# Tuning a nanobody against a nucleoside diphosphate kinase regulator

The target was a nucleoside diphosphate kinase regulator from Alphaproteobacteria. The site combined its N-terminal segment with helix, strand and loop residues.

Target sequence: MEIKMTQGAGTFKKPVIYVTDTDYEVLSRLSDVGGGASAGARLLADELDRAVKVRVDHADAFVTIGSHVKFRDVSNGQVKDVQLVLPKDADINAGRISVLTPVGASLIGLTTNARVQWSGAGMRKREMEILSIEDPKMVA

Starting nanobody: EVQLVESGGGLVQAGGSLRLFCAASGFTSDDDYWAWLRQAPGKRREWVALINGDGNTDYADSVKDRFTISRDNAKNTVSLQMNSLKPEDTAIYFCARFSDWTEPLWGQGTQVTVSS

Computed backbone of the complex, before any changes:
């Protein structure tokens, strides 16, 4: 009993992503919630399988839980400015998106200028380019 | 606040038809995709039909060629036309909306019972 459209979710252009040990543990647990049935959970699991574990002081800025991220949706040229948060803190009207959404999962661990190509459960292909990252813990 | 309300369920004889409706009470994005799922007694919830923002559809093999999902953007509704119903189609049918930006929304479900 499967719908092929939901089986096609994944990341297709896969730049290196970076994750701290602490965030890796949190994100791994989140990707298993609900049996991993959502497109966001599936995408997150795929991203974590290829993540490079680093310390928070890694030389390049990278998207973490709590990061403010500006990115371009390459398909339409629109620039979005969001904060990645845990599911409990999500509020799209305040610009906070959960890491368990397809968009949130696709952004985790990316560095500035990275491009990622992915699709959600609806088979709609998206490409995003990171323009800037502001990590609240790295402001100093 | 967006809410989903299902309707159109009921009792029908095998070989008959029903049309389910799902109405959203708020605005939704073109990026959203919609699904019907069902859960028979004692079984896990299973995917039935899906329609994305571009109008592309997909179906479970068990309902292919018998069920048709469609959307009406003017009414902000999604429907499931169910033809040639079988007793094994008996289930609670749920409407769901999935977004690349937000968590899924679920309706409360509507009972469909197909008698032989």

Numbering runs sequentially along each chain, without an antibody scheme. Every structure and binding outcome here was computed, not measured. Each variant was built on the best design so far, called the baseline, and compared with it.

## 1. Asp100Asn

The binder's CDR3 Asp100 formed a salt bridge with target Arg126, lay against target Pro102 and Trp118, and shared a backbone hydrogen bond with target Val103. Relative to the baseline, Asp100Asn was predicted to disfavor complex formation. No reliable pose emerged. Asparagine is similar in size but neutral, so the charge probably mattered.

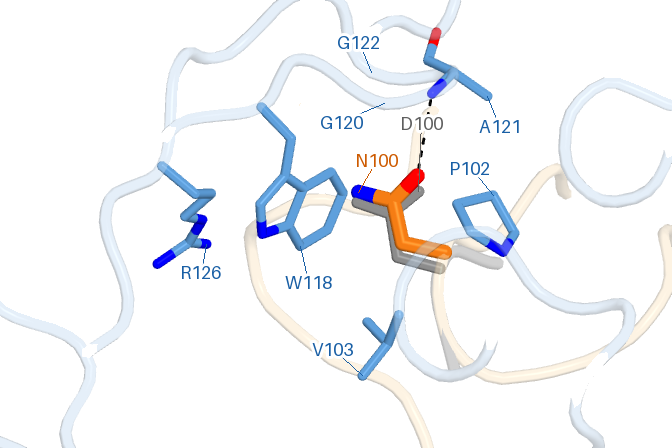
Asp100Asn, with the old side chain gray, the new one orange, and target residues including Trp118 and Arg126 blue. These views use one predicted model apiece and draw its polar contacts as dashes; the text goes by what most predictions agree on, which may be fewer bonds.

## 2. Tyr33Phe, Asp100Glu and Pro104Ile

Tyr33 in CDR1 rested on target Ala121 and Gly122, Asp100 paired with target Arg126, and Pro104 had no consistent partner. Together, the changes severely compromised predicted affinity. The binder could not be placed confidently, and no single change could be blamed.

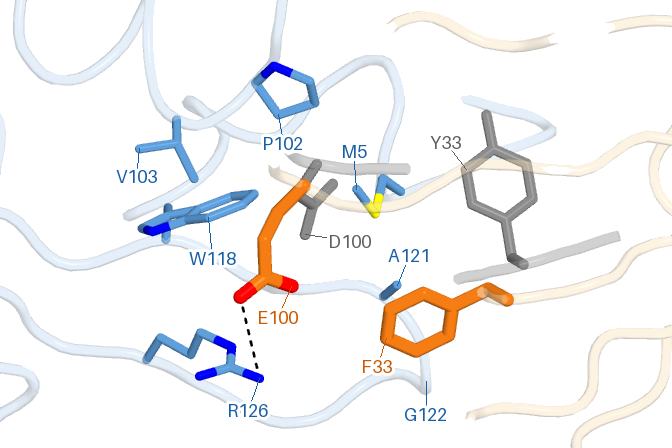
Asp100Glu and Tyr33Phe near target Ala121, Gly122 and Arg126.

## 3. Asp54Thr

Asp54 in CDR2 only grazed target Arg124. Asp54Thr was expected to leave affinity about intact, and was not kept. Threonine found no steady partner, and binder Asp31 stopped packing against target Arg126. The original contact was probably too marginal to be missed.

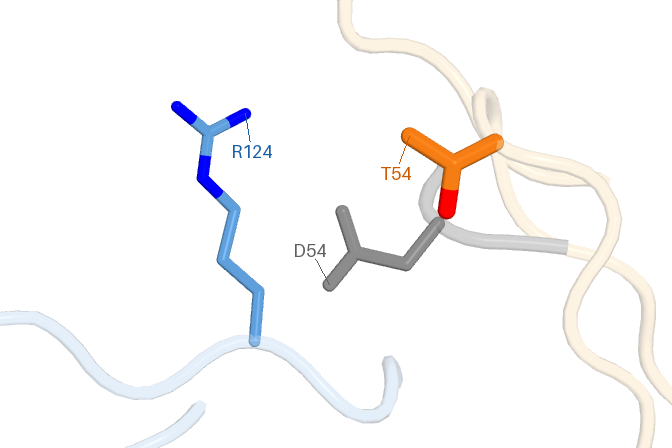
Asp54Thr beside target Arg124.

## 4. Tyr33Val, Leu50Lys and Asp100Lys

Tyr33 touched target Ala121 and Gly122, CDR2's Leu50 met target Met5, and Asp100 engaged target Arg126. This combination was likely a setback. It gave no dependable pose. Lysine at 100 might repel the arginine, though its effect was not isolated.

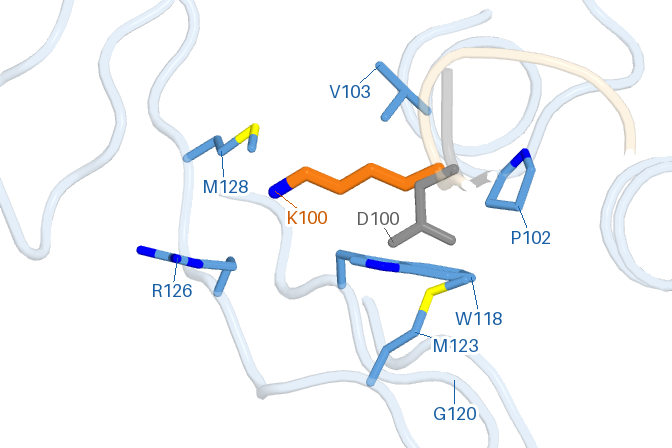
Asp100Lys near target Trp118 and Arg126.

## 5. Tyr33Glu, Leu50Val and Asp54Arg

Tyr33 and Leu50 sat against the target's Ala121 loop and Met5 respectively, while Asp54 brushed target Arg124. In predicted binding, the advantage went to the baseline. The variant's placement was uncertain, leaving no contacts to explain the loss.

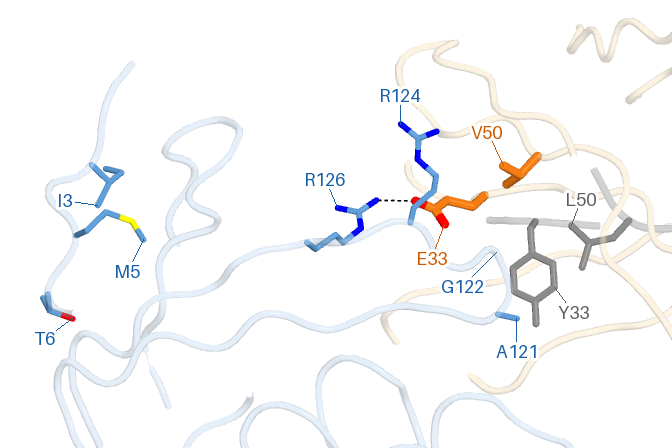
Tyr33Glu and Leu50Val near target Met5, Ala121 and Gly122.

## 6. Asp31Ser, Tyr33Trp and Glu103Asp

Asp31 in CDR1 made salt bridges to target Arg124 and Arg126, Tyr33 met the target's Ala121 loop, and CDR3's Glu103 skimmed target Thr101. In the prediction, these changes seemed to disfavor complex formation strongly. No convincing pose resulted. Serine cannot form those salt bridges, but the bulky tryptophan could also have been responsible.

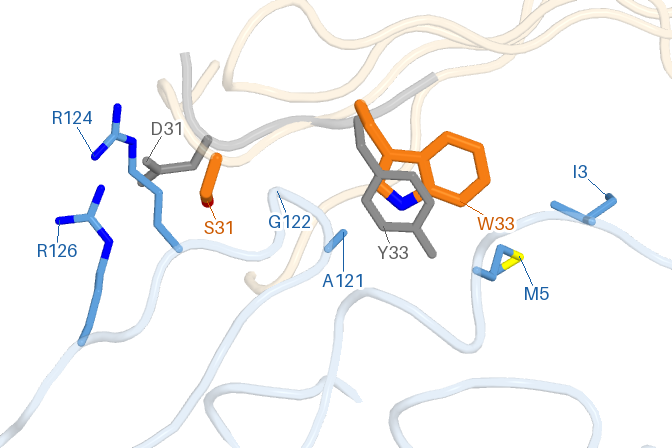
Tyr33Trp and Asp31Ser near target Ala121, Arg124 and Arg126.

## 7. Tyr33Leu

Tyr33 lay against target Ala121 and Gly122. Introduced alone, Tyr33Leu improved predicted affinity and entered the baseline.

Leucine kept both contacts and added target Met5. Binder Asp31 and Asp54 gained packing against target Arg124, as did binder Asp100 against target Gly120, while binder Asp58 lost target Ile3. A smaller hydrophobic side chain may have let this target loop settle closer.

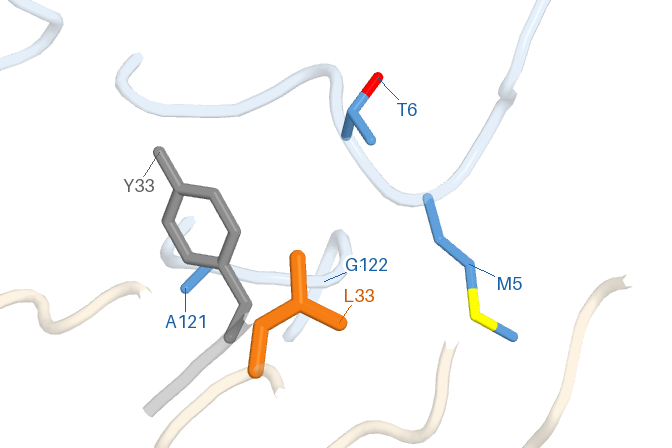
Tyr33Leu with target Met5, Thr6, Ala121 and Gly122.

## 8. Leu50Asp

Leu50 now contacted target Ile3, Met5 and Thr6. Leu50Asp was expected to leave affinity essentially unchanged, so the baseline stood. Aspartate merely grazed target Lys4, and binder Asp31 lost its packing against target Arg124 and Arg126. Leucine's hydrophobic contacts were apparently dispensable.

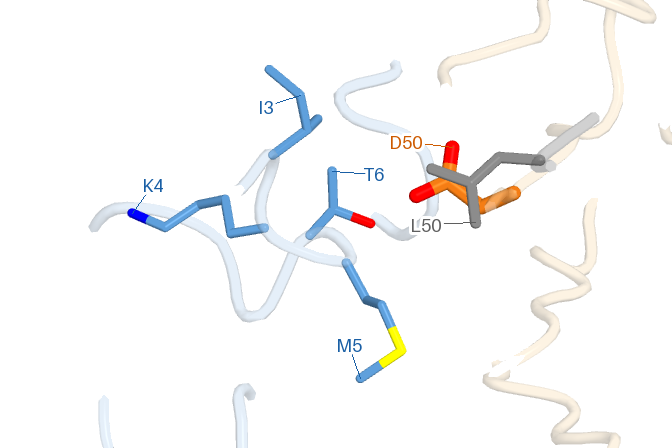
Leu50Asp beside target Ile3, Lys4, Met5 and Thr6.

## 9. Asp100Glu

Asp100 nestled against target Pro102, Trp118 and Gly120, hydrogen-bonded to the target backbone at Val103 and Ala121, and paired with target Arg126. Asp100Glu was likely a major setback. The complex could not be modelled confidently. Glutamate keeps the charge but adds a methylene, suggesting that reach mattered too.

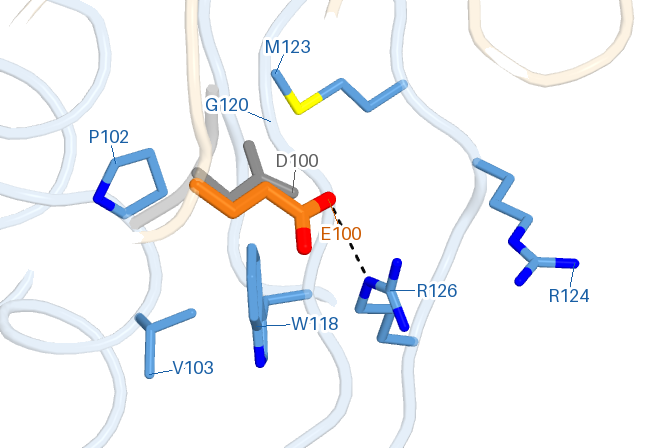
Asp100Glu near target Pro102, Trp118 and Arg126.

## 10. Phe27Trp

Phe27 in CDR1 leaned on target Ile92, a helix residue. In predicted binding, Phe27Trp had the advantage and was carried forward. Tryptophan kept that contact, while binder Trp101 lost it and binder Asp54 stopped packing against target Arg124. The larger ring may have covered the isoleucine better, though the contacts alone did not explain the gain.

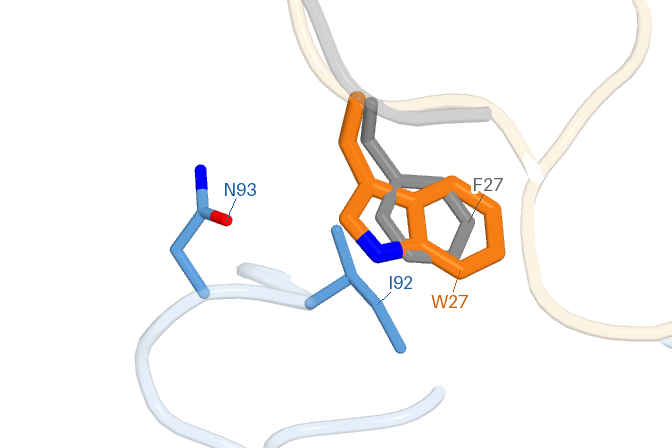
Phe27Trp beside target Ile92 and Asn93.

## 11. Leu50Asp, Asp58Trp and Thr102Val

Leu50 touched target Ile3, Met5 and Thr6, CDR2's Asp58 touched target Ile3, and CDR3's Thr102 met target Ile92. Relative to the baseline, the trio was predicted to favor complex formation, and all three were kept.

Asp50 hydrogen-bonded to the backbone of target Thr6, Trp58 lightly brushed target Thr6 and Gly122, and Val102 stayed on target Ile92. Binder Trp47 traded target Ile3 for Lys4, and binder Asn52 traded target Met5 for Gly122. Valine plausibly suited a nonpolar partner better than threonine, but the credit could not be divided, and Leu50Asp alone had earlier been neutral.

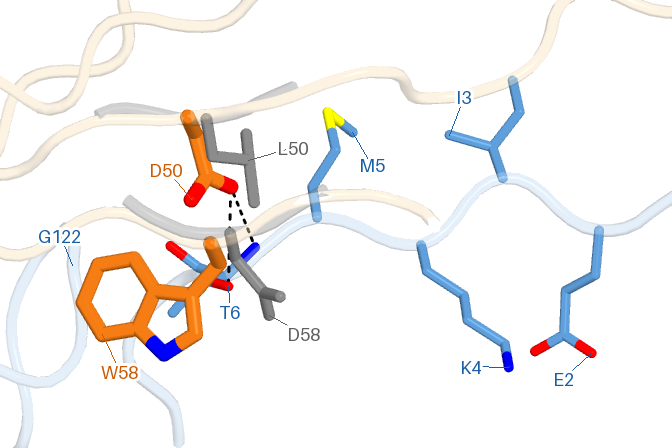
Leu50Asp and Asp58Trp near target Lys4, Thr6 and Gly122.

## 12. Leu33Phe, Asp100Glu and Glu103Ala

Leu33 contacted target Thr6, Ala121 and Gly122, Asp100 held target Arg126, and Glu103 grazed target Thr101. These changes gave a sharply compromised modelled affinity.

Phe33 lost target Thr6, and Ala103 had no steady partner. Glu100 kept the salt bridge and hydrogen-bonded to target Trp118, but lost target Gly120 and the bond to target Ala121. As in variant 9, charge alone seemed insufficient, although the other changes may have contributed.

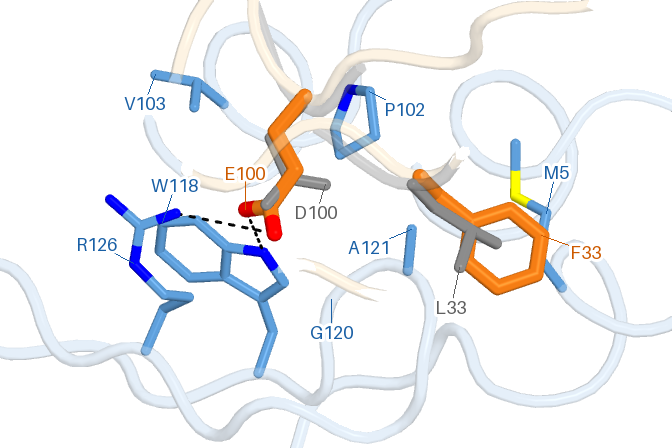
Asp100Glu and Leu33Phe near target Trp118, Ala121 and Arg126.

## 13. Leu33Arg, Asp100Gln and Val102Asn

Leu33 rested on the target's Ala121 loop, Asp100 paired with target Arg126, and Val102 touched target Ile92. The changes were expected to lower affinity greatly. No trustworthy pose emerged. Removing the charge and making two hydrophobic positions polar could each have hurt.

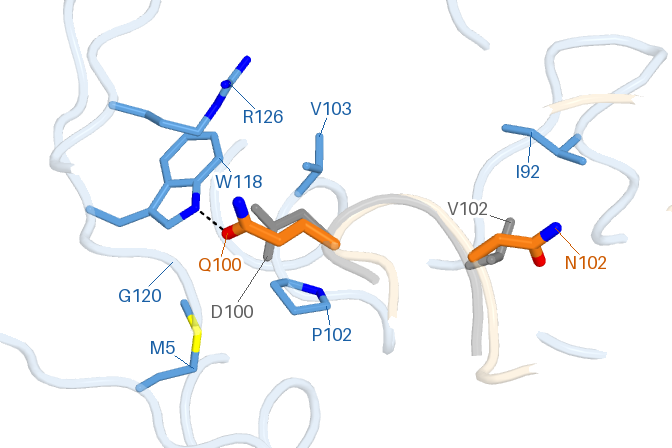
Asp100Gln and Val102Asn near target Ile92, Trp118 and Arg126.

## 14. Asp100Val

Asp100's polar partners were target Arg126 and the backbones of target Val103 and Ala121. Asp100Val was likely a large setback. Valine packed against target Pro102, Val103 and Trp118 and retained the Val103 backbone bond, but lost the salt bridge and the Ala121 bond. Binder Trp47 also lost target Lys4. Nonpolar packing apparently could not replace the carboxylate.

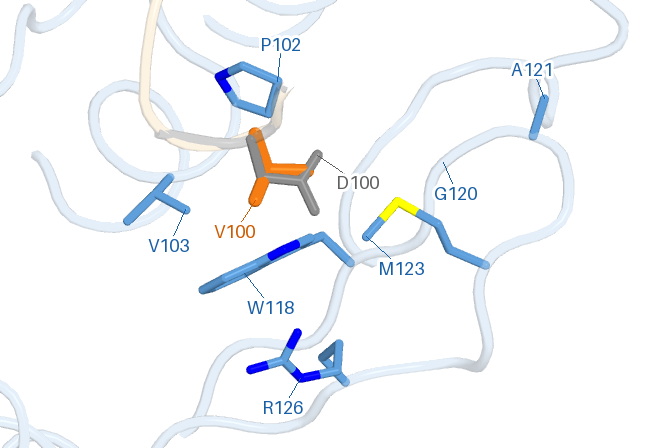
Asp100Val with target Pro102, Val103, Trp118 and Arg126.

## 15. Asp50Val, Ser99Ala and Glu103Phe

Asp50 bonded to the backbone of target Thr6, while Ser99 and Glu103 skimmed target Pro102 and Thr101 respectively. Predicted binding favored the baseline by a wide margin. Valine's side chain cannot hydrogen-bond, but leucine had been tolerated at 50, and without a reliable pose the cause remained unclear.

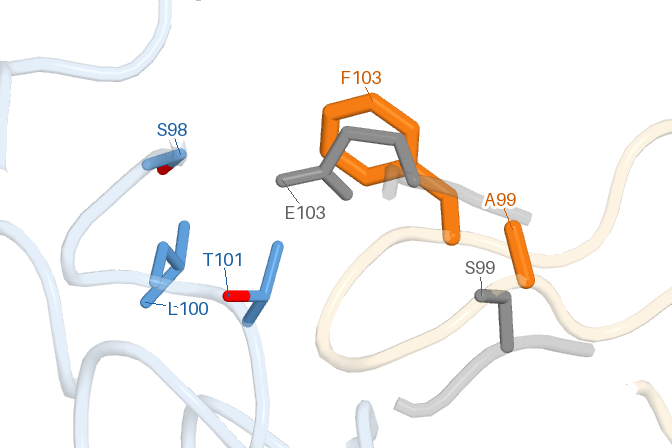
Glu103Phe and Ser99Ala, laid onto the baseline's pose, near target Ser98, Leu100 and Thr101.

## 16. Leu33Glu

Leu33 sat against target Thr6, Ala121 and Gly122. In the model, Leu33Glu seemed to disfavor complex formation. Glutamate kept the latter two contacts and hydrogen-bonded to the backbone of target Gly122, but lost target Thr6. The new bond probably did not repay the cost of partly burying a charge.

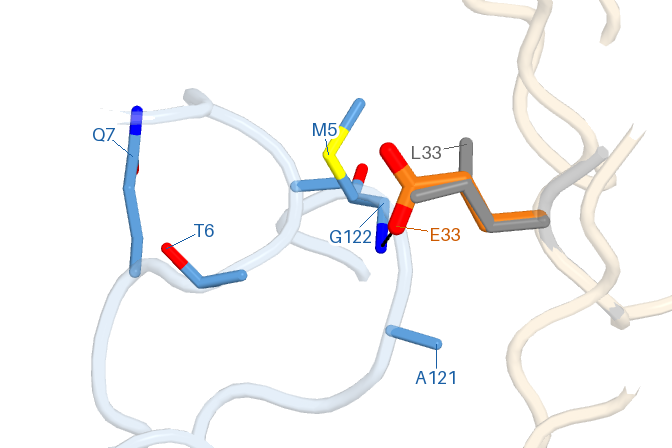
Leu33Glu with target Thr6, Ala121 and Gly122.

## 17. Phe98Ile, Asp100Tyr and Val102Leu

In CDR3, Phe98 touched target Met5, Asp100 engaged target Arg126, and Val102 met target Ile92. Introduced together, the changes badly compromised computed affinity.

The pose shifted. Ile98 reached target Met1, Ile3 and Met123, and Leu102 stayed on target Ile92. Tyr100 bonded to the target backbone at Trp118 and Arg124 but made no salt bridge. That loss was a plausible culprit, though not isolated here.

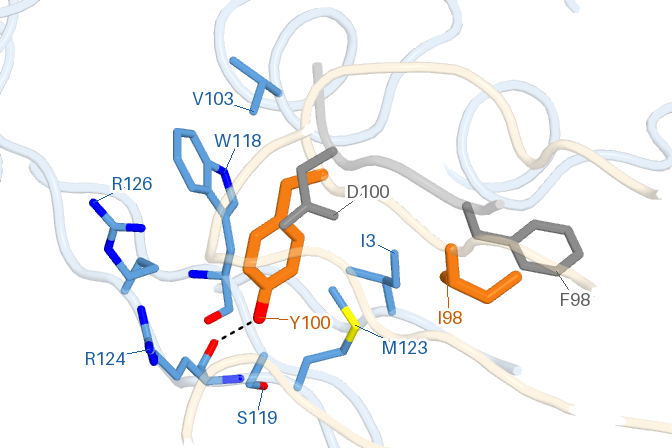
Asp100Tyr and Phe98Ile near target Ile3, Trp118, Met123 and Arg126.

## 18. Asp54Gly, Ser99Ile and Asp100Met

Asp54 by now formed a salt bridge with target Arg124, Ser99 brushed target Pro102, and Asp100 paired with target Arg126. These changes were expected to lower affinity substantially. The binder found no confident placement, perhaps because both arginines lost an acidic partner.

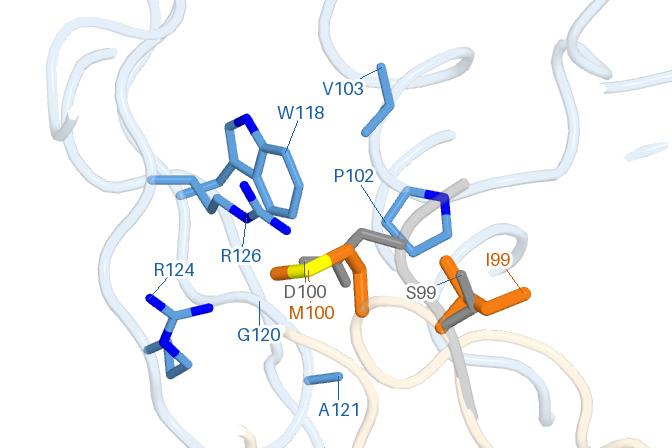
Asp100Met and Ser99Ile, laid onto the baseline's pose, near target Pro102, Trp118 and Arg126.

## What this target wants from a binder

The best design was variant 11, carrying Phe27Trp, Tyr33Leu, Leu50Asp, Asp58Trp and Thr102Val. It was predicted to bind far better than the start, with a confidently modelled interface.

Final sequence: EVQLVESGGGLVQAGGSLRLFCAASGWTSDDDLWAWLRQAPGKRREWVADINGDGNTWYADSVKDRFTISRDNAKNTVSLQMNSLKPEDTAIYFCARFSDWVEPLWGQGTQVTVSS

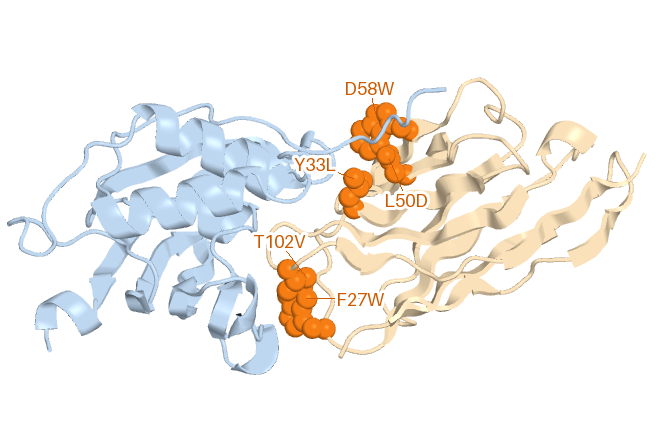
The final complex, with the target pale blue, the binder pale orange, and side chains that differ from the start as orange spheres.

Above all, the predictions favored aspartate at binder position 100, whose short acidic side chain suited the space by target Arg126 and the Ala121 backbone. Binder Asp31 and Asp54 added salt bridges to the target's Arg124 and Arg126 patch, although Asp54 was replaceable early on.

Around that charged center, they favored hydrophobic groups: leucine at 33 against target Thr6, Ala121 and Gly122, and tryptophan at 27 against target Ile92. Binder Asp50, Trp58 and Val102 were favored only as a set. Binder Trp101 lay against target Phe71, Lys80 and Val103 but was never varied.

The predictions argued against lengthening or neutralizing binder Asp100, and against placing glutamate or restoring the bulkier tyrosine at position 33.